Shaping an antibody Fv against a PBS lyase

Target, a PBS lyase from Calothrix sp. 336/3 (possibly one domain of it): MALSNESDENLSRRAIQSKEDAMEAWQKWLSWGENDKVGAALIDKIASFGLGDPEIIEFLEGRTTSGIPMIRLAASDALTRLAAQGDVLAIAASQRCQKHHRL

Starting Fv: VH: EVQLQQSGTVLARPGASVKMSCKASGYTFTDYNIHWVKQRPGQGLEWIGTIGMGFGLTSYNQKFKGKAKLTAVTSASTAYMEVSSLTNEDSAVYYCTRRQYRNGVKLVYWGQGTSVTVSS VL: DVLMTQTPLSLPVSLGDQASISCRSSQSLLDDNGDNYLEWYLQKPGQSPKLLIYKASNRASGVPDRFSGSGSGTDFTLKISRVEAEDLGVYYCFQSKENPTFGGGTKLEIK

Predicted complex (target, then binder):
């Protein structure tokens, strides 16, 4: 994996065709990214590979407590959508996130 | 307050390995990557590599591939670097650092450094 | 790798002098948005580096306005309008457009 910066515009325009592509784009955004909308879009893209993938579900749940509001909301919404598709781990993760919000 | 607390000074023999730590506090550890930088005595700075949170992906400066190994334990908010097959050239201060850009403001936090001395 | 060349290597000054430090990169640091991926750091003896300037010309939080950065593409300059004792140390330029690299450093010291 390259250490190089990639502008938020270039990250948002990437042809992301696999889980691995999405993960790499996320890692570059974490290092150098300046636009939270781009980070949130990368969350949505990662989630598009998430059905039946425990690693992605765990990643998304971890992002629901992010200190970055757009990331936190994108992760919660992604888990809700995956839960609606029947992913058992996403259902459990979404329920945990909703209980925290009631407090 | 964001802090990166690094492990203490290491005195090592040639051929050994050292594993040093960088404990983060004051922020959500998985929101930002941890980068590592080397500085030999009286010398400049070199970027060693980066460990990405969330998926644990690592990227290395080619000079340090096979020399440095980056890991993290997210439940402990701690990043680690292991430097192997130590020689005199590995005597240096090693920094961990975390970068952020939000709303037009860039912030960069550095650990205090871990000094490694390799002596025969 | 992008080579970052700083001049001078050592810059002796009297307090109150203006100081000027040059950094040249072997490749353009300019992105499609017109931003330069160039930073300046100060490292005082026994301390970690501290960010002074980012994107070539923006002062980091808490950095006095006597520090200014300029330049674009491959040629960059850091200026200190009136050097104070707290400004002494080693200055590094840094690029992150490609795999990150630092300049060799410029030591600002008393004559």
């Amino acid at each position: 994996m390259a250490l190089s910066n990639e502008s938020d515009e270039n990250l948002s325009r990437r042809a992301i065709q696999s889980k691995e592509d999405a993960m790499e784009a996320w890692q570059k955004w974490l290092s150098w990214g300046e636009n939270d909308k781009v980070g949130a879009a990368l969350i949505d893209k990662i989630a598009s590979f998430g059905l039946g993938d425990p690693e992605i579900i765990e990643f998304l749940e971890g992002r629901t407590t992010s200190g970055i509001p757009m990331i936190r909301l994108a992760a919660s919404d992604a888990l809700t959508r995956l839960a609606a598709q029947g992913d058992v781990l996403a259902i459990a993760a979404s329920q945990r996130c909703q209980k925290h919000h009631r407090l | 307050e964001v802090q990166l607390q690094q492990s203490g000074t290491v005195l090592a023999r040639p051929g050994a390995s050292v594993k040093m730590s960088c404990k983060a506090s004051g922020y959500t550890f998985t929101d930002y990557n941890i980068h590592w930088v080397k500085q030999r005595p009286g010398q400049g700075l070199e970027w060693i590599g980066t460990i990405g949170m969330g998926f644990g992906l690592t990227s290395y400066n080619q000079k340090f591939k096979g020399k440095a190994k980056l890991t993290a334990v997210t439940s402990a908010s701690t990043a680690y670097m292991e430097v192997s097959s130590l020689t005199n050239e590995d005597s240096a201060v090693y920094y961990c650092t975390r970068r952020q850009y939000r709303n037009g403001v860039k912030l960069v936090y550095w650990g205090q450094g871990t000094s490694v001395t390799v002596s025969s | 790798d992008v080579l970052m060349t700083q001049t001078p290597l050592s810059l002796p000054v009297s307090l109150g002098d203006q100081a000027s430090i040059s950094c040249r990169s072997s490749q353009s640091l300019l992105d499609d948005n017109g931003d330069n991926y160039l930073e300046w750091y100060l490292q005082k003896p026994g301390q970690s580096p501290k960010l002074l300037i980012y994107k070539a010309s923006n002062r980091a939080s808490g950095v006095p306005d006597r520090f200014s950065g300029s330049g674009s593409g491959t040629d960059f300059t850091l200026k200190i309008s009136r050097v104070e004792a707290e400004d002494l140390g080693v200055y590094y330029c840094f690029q992150s457009k490609e795999n990150p690299t630092f300049g060799g450093g410029t030591k600002l010291e008393i004559k």

The site spans the target's N-terminal residues M1 to N10, a largely helical stretch from M23 to D36, and a patch that includes I46, E55, F59 and R63 to I68. Antibody residues carry H: for the heavy chain or L: for the light chain, numbered sequentially along each; residues without a prefix are the target's. All structures and binding changes here come from computation, and none is confirmed by measurement. Each mutant is built on and compared with the reference, the best design so far.

Mutant 1 swaps T to G at position H:30 and N to V at position H:33, both in CDR-H1. The threonine hydrogen-bonds to R63; the asparagine touches L30 and hydrogen-bonds to S31 and the Q27 backbone. Are these swaps likely to reinforce the interaction?

Result: Yes, likely reinforced, and this becomes the reference. Glycine only grazes L30 and R63, while valine packs against L30 and S31. A nonpolar neighbour may suit L30, but the pair does not reveal which swap matters.

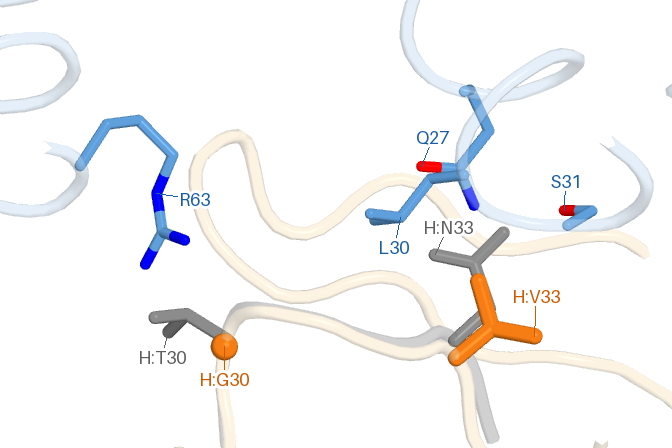
H:T30G and H:N33V beside Q27, L30, S31 and R63, with old side chains gray, new ones orange and target residues blue. Each close-up shows one of several predicted models, with close polar atoms joined by dashes; the description keeps to bonds found in a majority of the models.

Mutant 2 swaps A to N at position L:60 in CDR-L2, where alanine has no steady target contact. How does this alter the interaction?

Result: The predicted interaction is enhanced, and the swap carries forward. Asparagine makes no steady contact either, so the contacts leave the gain unexplained.

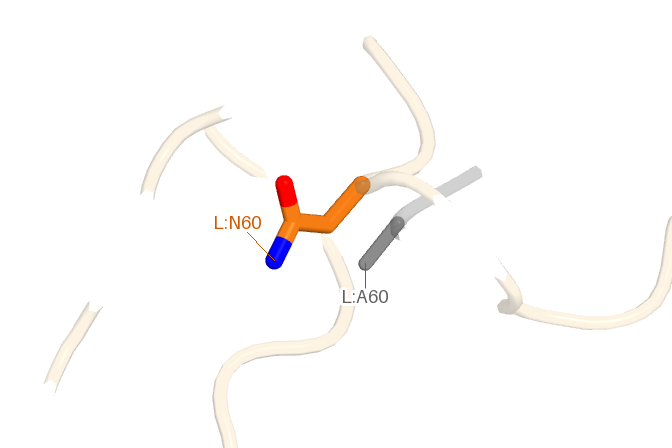
L:A60N, with no target residue near enough to draw.

Mutant 3 swaps T to P at position H:50 in CDR-H2, where threonine rests against L3. How does it bind compared with the reference?

Result: It is predicted to bind far more weakly. Proline still touches L3, but H:S59 and L:N99 lose their hydrogen bonds to the M1 and L3 backbones. Its rigid ring may distort the surface holding the target's N-terminus.

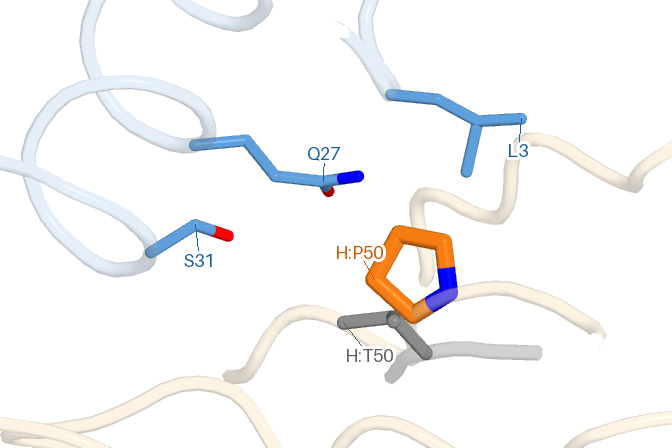
H:T50P with L3, Q27 and S31.

Mutant 4 swaps T to S at position H:28 in CDR-H1 and G to H at position H:52 in CDR-H2. The threonine brushes T65 to G67, the glycine Q27 and L30. Gain, loss or wash?

Result: A large predicted loss. Serine has no steady contact. Histidine hydrogen-bonds to W26 and meets L30, but H:D31 loses its bonds to S66 and G67. Added bulk may displace CDR-H1, though neither swap is tested alone.

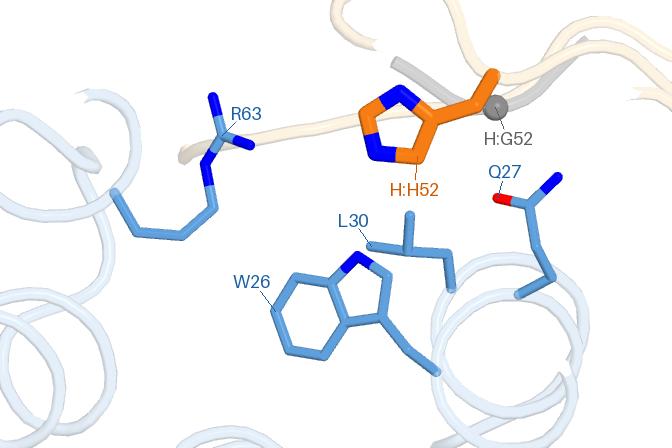
H:G52H with W26, Q27, L30 and R63.

Mutant 5 swaps N to F at position L:33 in CDR-L1, where asparagine hydrogen-bonds to S7. Does this help or harm binding?

Result: Neither, really, in the prediction, so the reference stands. Phenylalanine lies against S7, E9 and N10, perhaps trading the hydrogen bond for packing of similar worth.

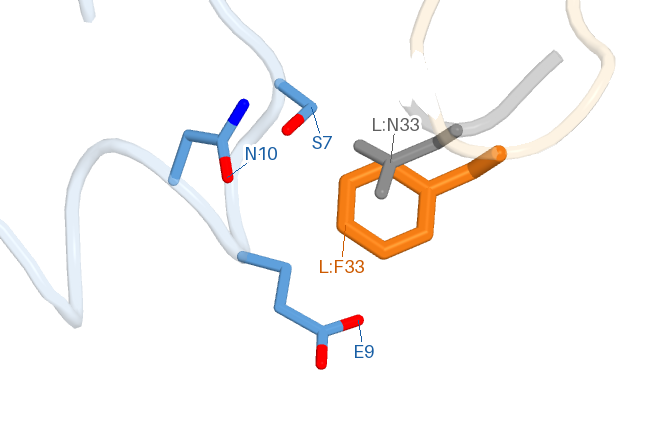
L:N33F with S7, E9 and N10.

Mutant 6 swaps D to N at position L:32 in CDR-L1, where aspartate lightly touches N10. How does it rate: helps, hurts or neutral?

Result: Neutral for predicted binding. Asparagine hydrogen-bonds to N10, and H:R102 picks up contacts with W29, G33 and E34. The negative charge here seems dispensable.

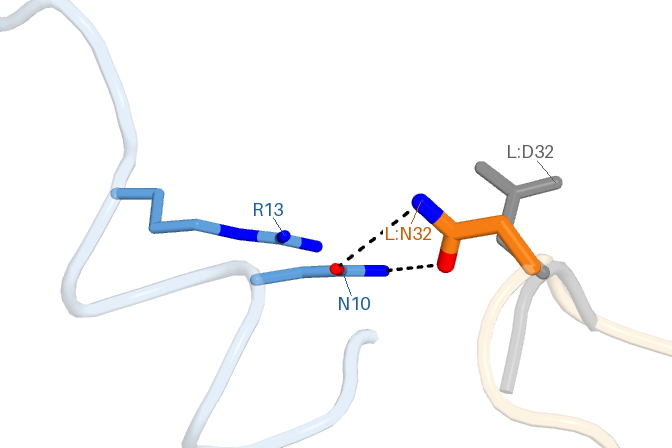
L:D32N with N10 and R13.

Mutant 7 swaps G to E at position H:30, where glycine skims L30 and R63. Is the interaction likely to be reinforced?

Result: No, likely left as is. Glutamate leans on R63 without forming a salt bridge, so nearby opposite charges need not bring a gain.

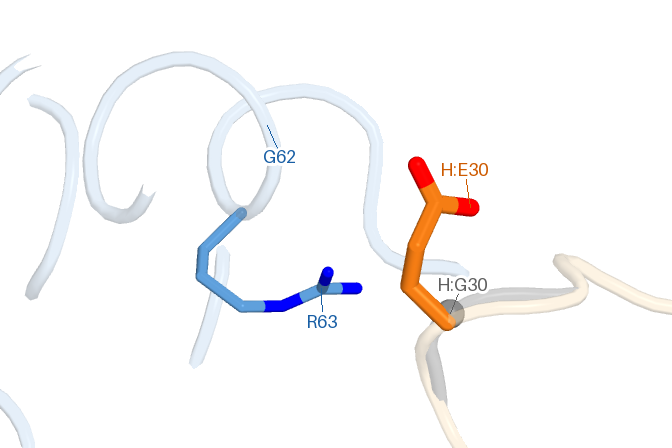
H:G30E with G62 and R63.

Mutant 8 swaps Y to Q at position H:101 in CDR-H3, where tyrosine packs against E34. What does this do to the interaction?

Result: The modelled interaction is enhanced, making this the new reference. Glutamine packs against W32 and hydrogen-bonds to the G33 backbone. Its slim, flexible side chain probably reaches a backbone partner that the ring cannot.

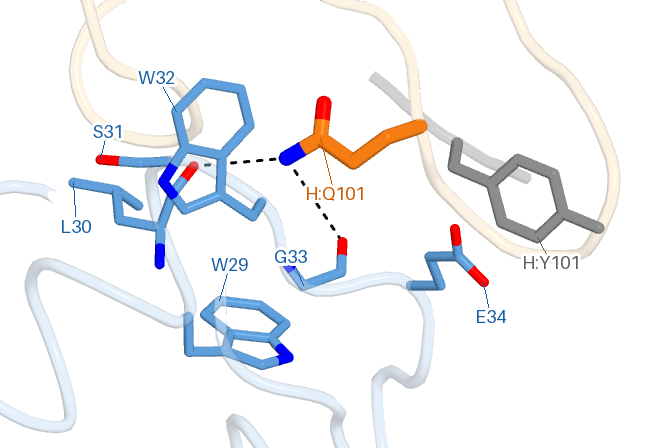
H:Y101Q with the target stretch from W29 to E34.

Mutant 9 swaps T to I at position H:58 in CDR-H2 and N to D at position L:99 in CDR-L3. The threonine pairs backbone to backbone with M1; the asparagine hydrogen-bonds to the L3 backbone. How does binding compare with the reference?

Result: It is expected to bind more weakly. Both bonds disappear, leaving only glancing contacts, and H:F55 shifts off W26 and I46. Aspartate lacks asparagine's side-chain hydrogen-bond donor, which may matter, but either swap could be responsible.

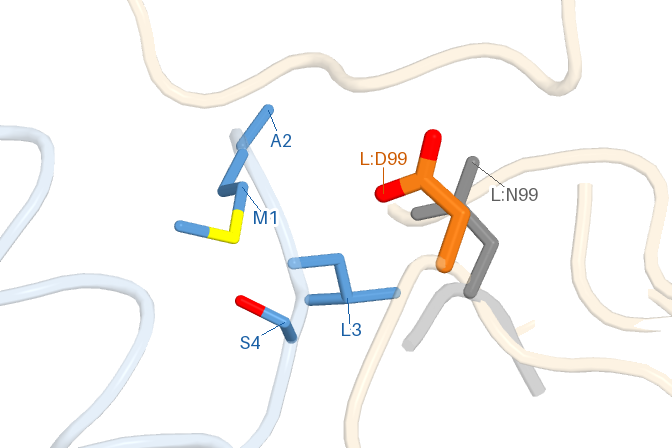
L:N99D with M1, A2, L3 and S4.

Mutant 10 swaps N to G at position H:103 in CDR-H3 and S to R at position L:96 in CDR-L3. The asparagine hydrogen-bonds to D36 and the E34 backbone; the serine bonds to N5 and touches W32. Gain, loss or wash?

Result: A predicted wash. Glycine loses steady contact, while arginine stays with N5 and W32 and adds a salt bridge to E34. The effects may cancel, or both may be small.

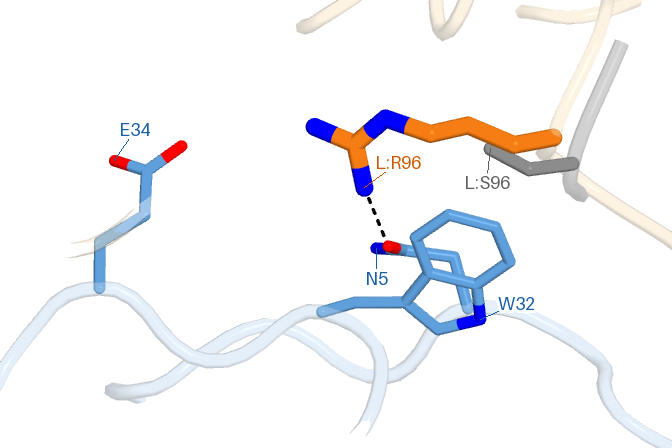
L:S96R with N5, W32 and E34.

Mutant 11 swaps K to D at position H:106 in CDR-H3, where lysine forms a salt bridge with E34. Does this help or harm?

Result: It harms predicted binding. Aspartate has no steady target contact. The likely cost is losing the salt bridge and placing a negative charge near an acidic loop.

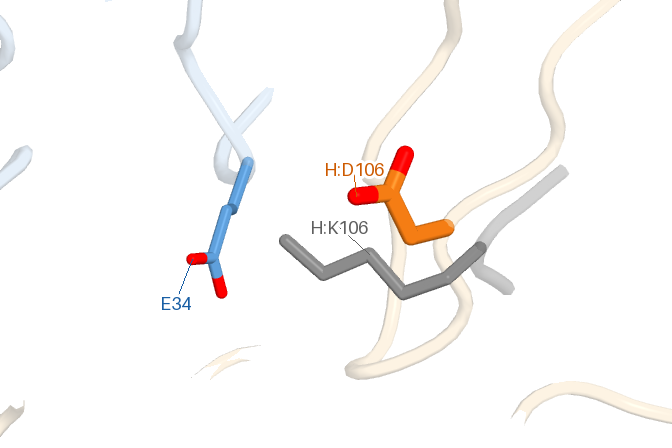
H:K106D with E34.

Mutant 12 swaps F to G at position H:55 in CDR-H2, where the ring nestles among M23, W26, I46, E55 and F59. Helps, hurts or neutral?

Result: It hurts in the prediction. Glycine holds none of these contacts, presumably leaving a mostly hydrophobic pocket unfilled.

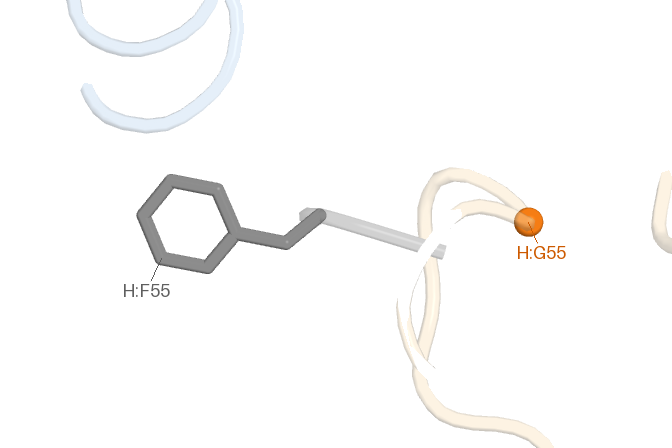
H:F55G, with the old binder overlaid on the new pose and no target residue near enough to draw.

Mutant 13 swaps G to T at position H:30, restoring the starting residue. In the current reference, glycine's backbone hydrogen-bonds to R63. Is reinforcement likely?

Result: No, likely left as is, and glycine stays. Threonine hydrogen-bonds to R63, while H:D31 loses its salt bridge there. This indifference suggests that H:V33 supplied the gain in mutant 1.

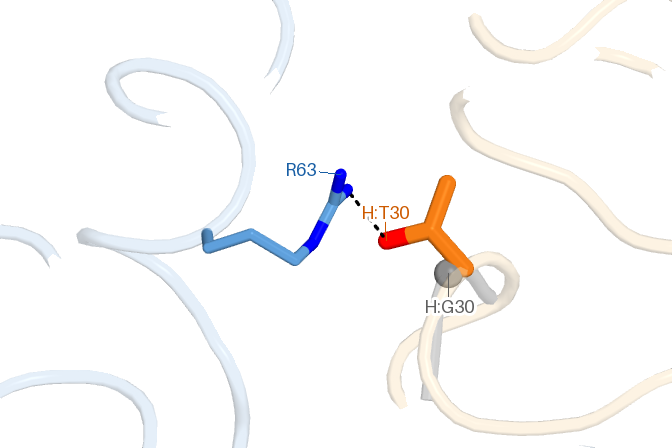
H:G30T with R63.

Mutant 14 swaps Y to S at position H:32 in CDR-H1, where tyrosine makes only slight contact with L30. How does the interaction change?

Result: The predicted interaction is greatly diminished. Serine also grazes L30, but H:T28 loses its bond to G67, H:D31 leaves I68 and H:W47 leaves L3. The ring probably supports the binder's own loop structure.

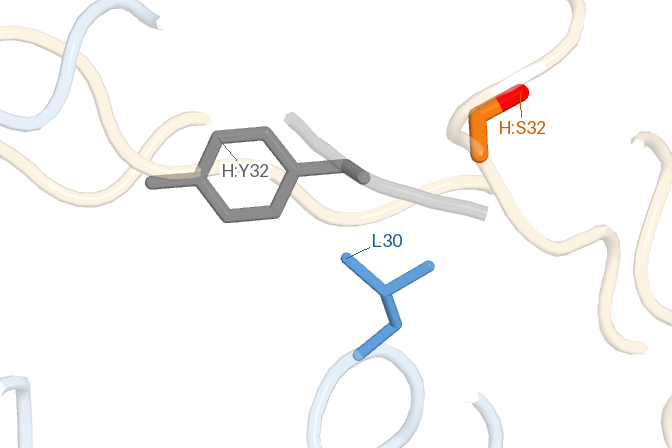
H:Y32S with L30.

Mutant 15 swaps N to Y at position H:103, where asparagine hydrogen-bonds to D36 and the E34 backbone. How does it bind relative to the reference?

Result: It is predicted to bind more weakly. Tyrosine merely brushes E34, and L:N33 and L:Y37 lose their bonds to S7. Glycine also gives up asparagine's bonds in mutant 10 without a net loss, so bulk may be the problem, unless L:R96 compensates there.

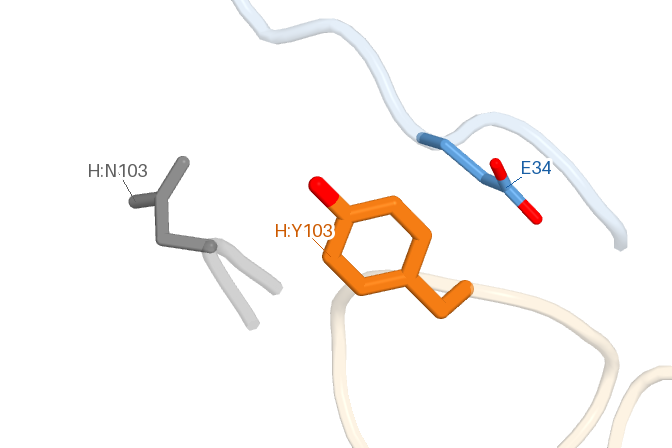
H:N103Y near E34, with the old binder overlaid on the new pose.

Mutant 16 swaps S to Y at position H:59 in CDR-H2, where serine hydrogen-bonds to the M1 backbone. Gain, loss or wash?

Result: A predicted loss. Tyrosine spreads over M1, A2, L3 and Q27, but both H:59 and H:T58 lose their bonds to M1. The extra packing apparently cannot repay disturbing the N-terminus.

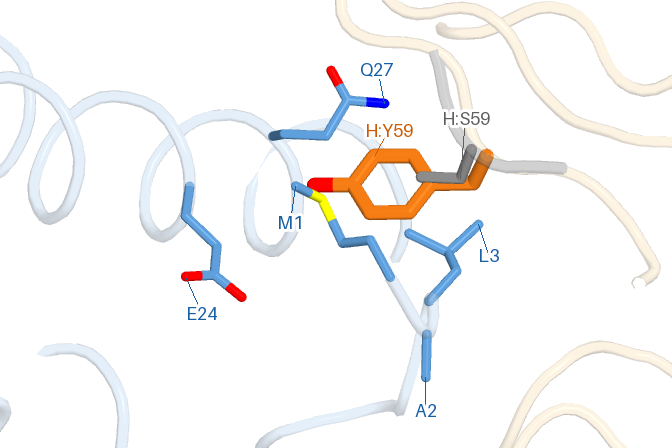
H:S59Y with M1, A2, L3, E24 and Q27.

Mutant 17 swaps Y to D at position H:32 and R to K at position H:102 in CDR-H3. The tyrosine grazes L30, the arginine E34, D36 and I68. Does the pair help or harm?

Result: It harms predicted binding severely. The pose shifts, with aspartate just reaching L30 and lysine G67, and H:D31 releases S66. Losing the tyrosine ring could suffice, as mutant 14 suggests; lysine's share is unknown.

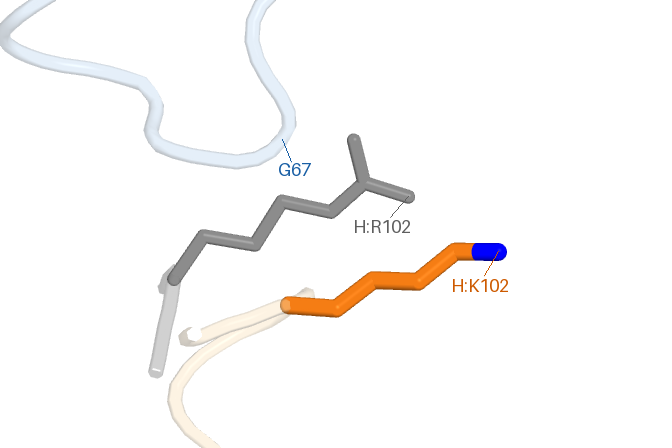
H:R102K near G67, with the old binder overlaid on the new pose.

Mutant 18 swaps D to G at position H:31 in CDR-H1 and F to N at position H:55. The aspartate forms a salt bridge with R63, hydrogen-bonds to S66 and G67, and touches I68; the phenylalanine fills the pocket by W26. Helps, hurts or neutral?

Result: It hurts badly in the prediction. No reliable pose emerges, so new contacts cannot be assigned. Removing two anchors together is a plausible cause.

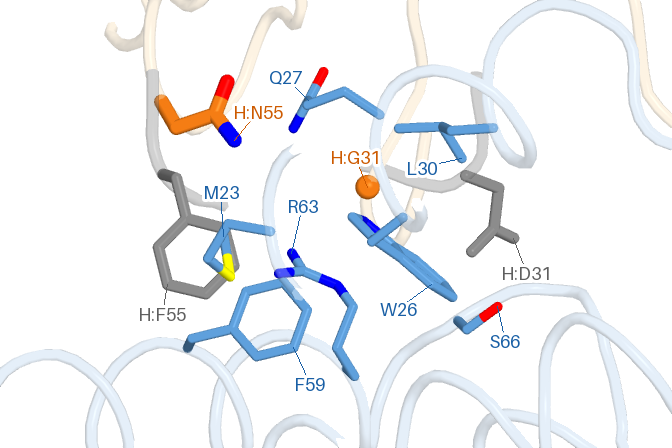
H:F55N and H:D31G with M23, W26, Q27, L30, F59, R63 and S66.

The best design is mutant 8, carrying H:T30G, H:N33V, L:A60N and H:Y101Q. It is predicted to bind far better than the start, with a confidently modelled interface.

Its sequence: VH: EVQLQQSGTVLARPGASVKMSCKASGYTFGDYVIHWVKQRPGQGLEWIGTIGMGFGLTSYNQKFKGKAKLTAVTSASTAYMEVSSLTNEDSAVYYCTRRQQRNGVKLVYWGQGTSVTVSS VL: DVLMTQTPLSLPVSLGDQASISCRSSQSLLDDNGDNYLEWYLQKPGQSPKLLIYKASNRNSGVPDRFSGSGSGTDFTLKISRVEAEDLGVYYCFQSKENPTFGGGTKLEIK

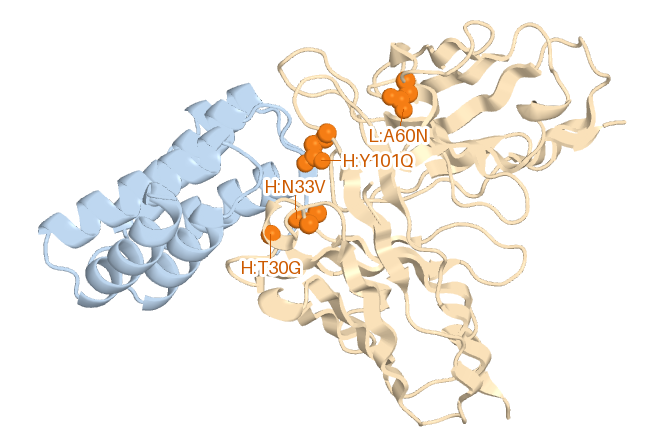
The whole final complex, with the target pale blue, the binder pale orange and side chains that differ from the start as orange spheres.

For this target, the predictions favor an aromatic ring at H:55 in the pocket by W26, a small nonpolar residue at H:33 against L30, glutamine at H:101 by W32 and G33, and a positive charge at H:106 facing E34. They favor keeping H:T50, H:T58, H:S59 and L:N99 around the N-terminus, and H:D31 at R63 and S66, although H:58, L:99 and H:31 are tested only in pairs. Tyrosine at H:32 and asparagine at L:60 are preferred despite little or no target contact.

Positions H:30, L:32 and L:33 tolerate the swaps tried. The predictions argue against proline at H:50, an acid at H:106, losing the ring at H:32 or H:55, and bulky rings at H:59, H:103 and possibly H:52.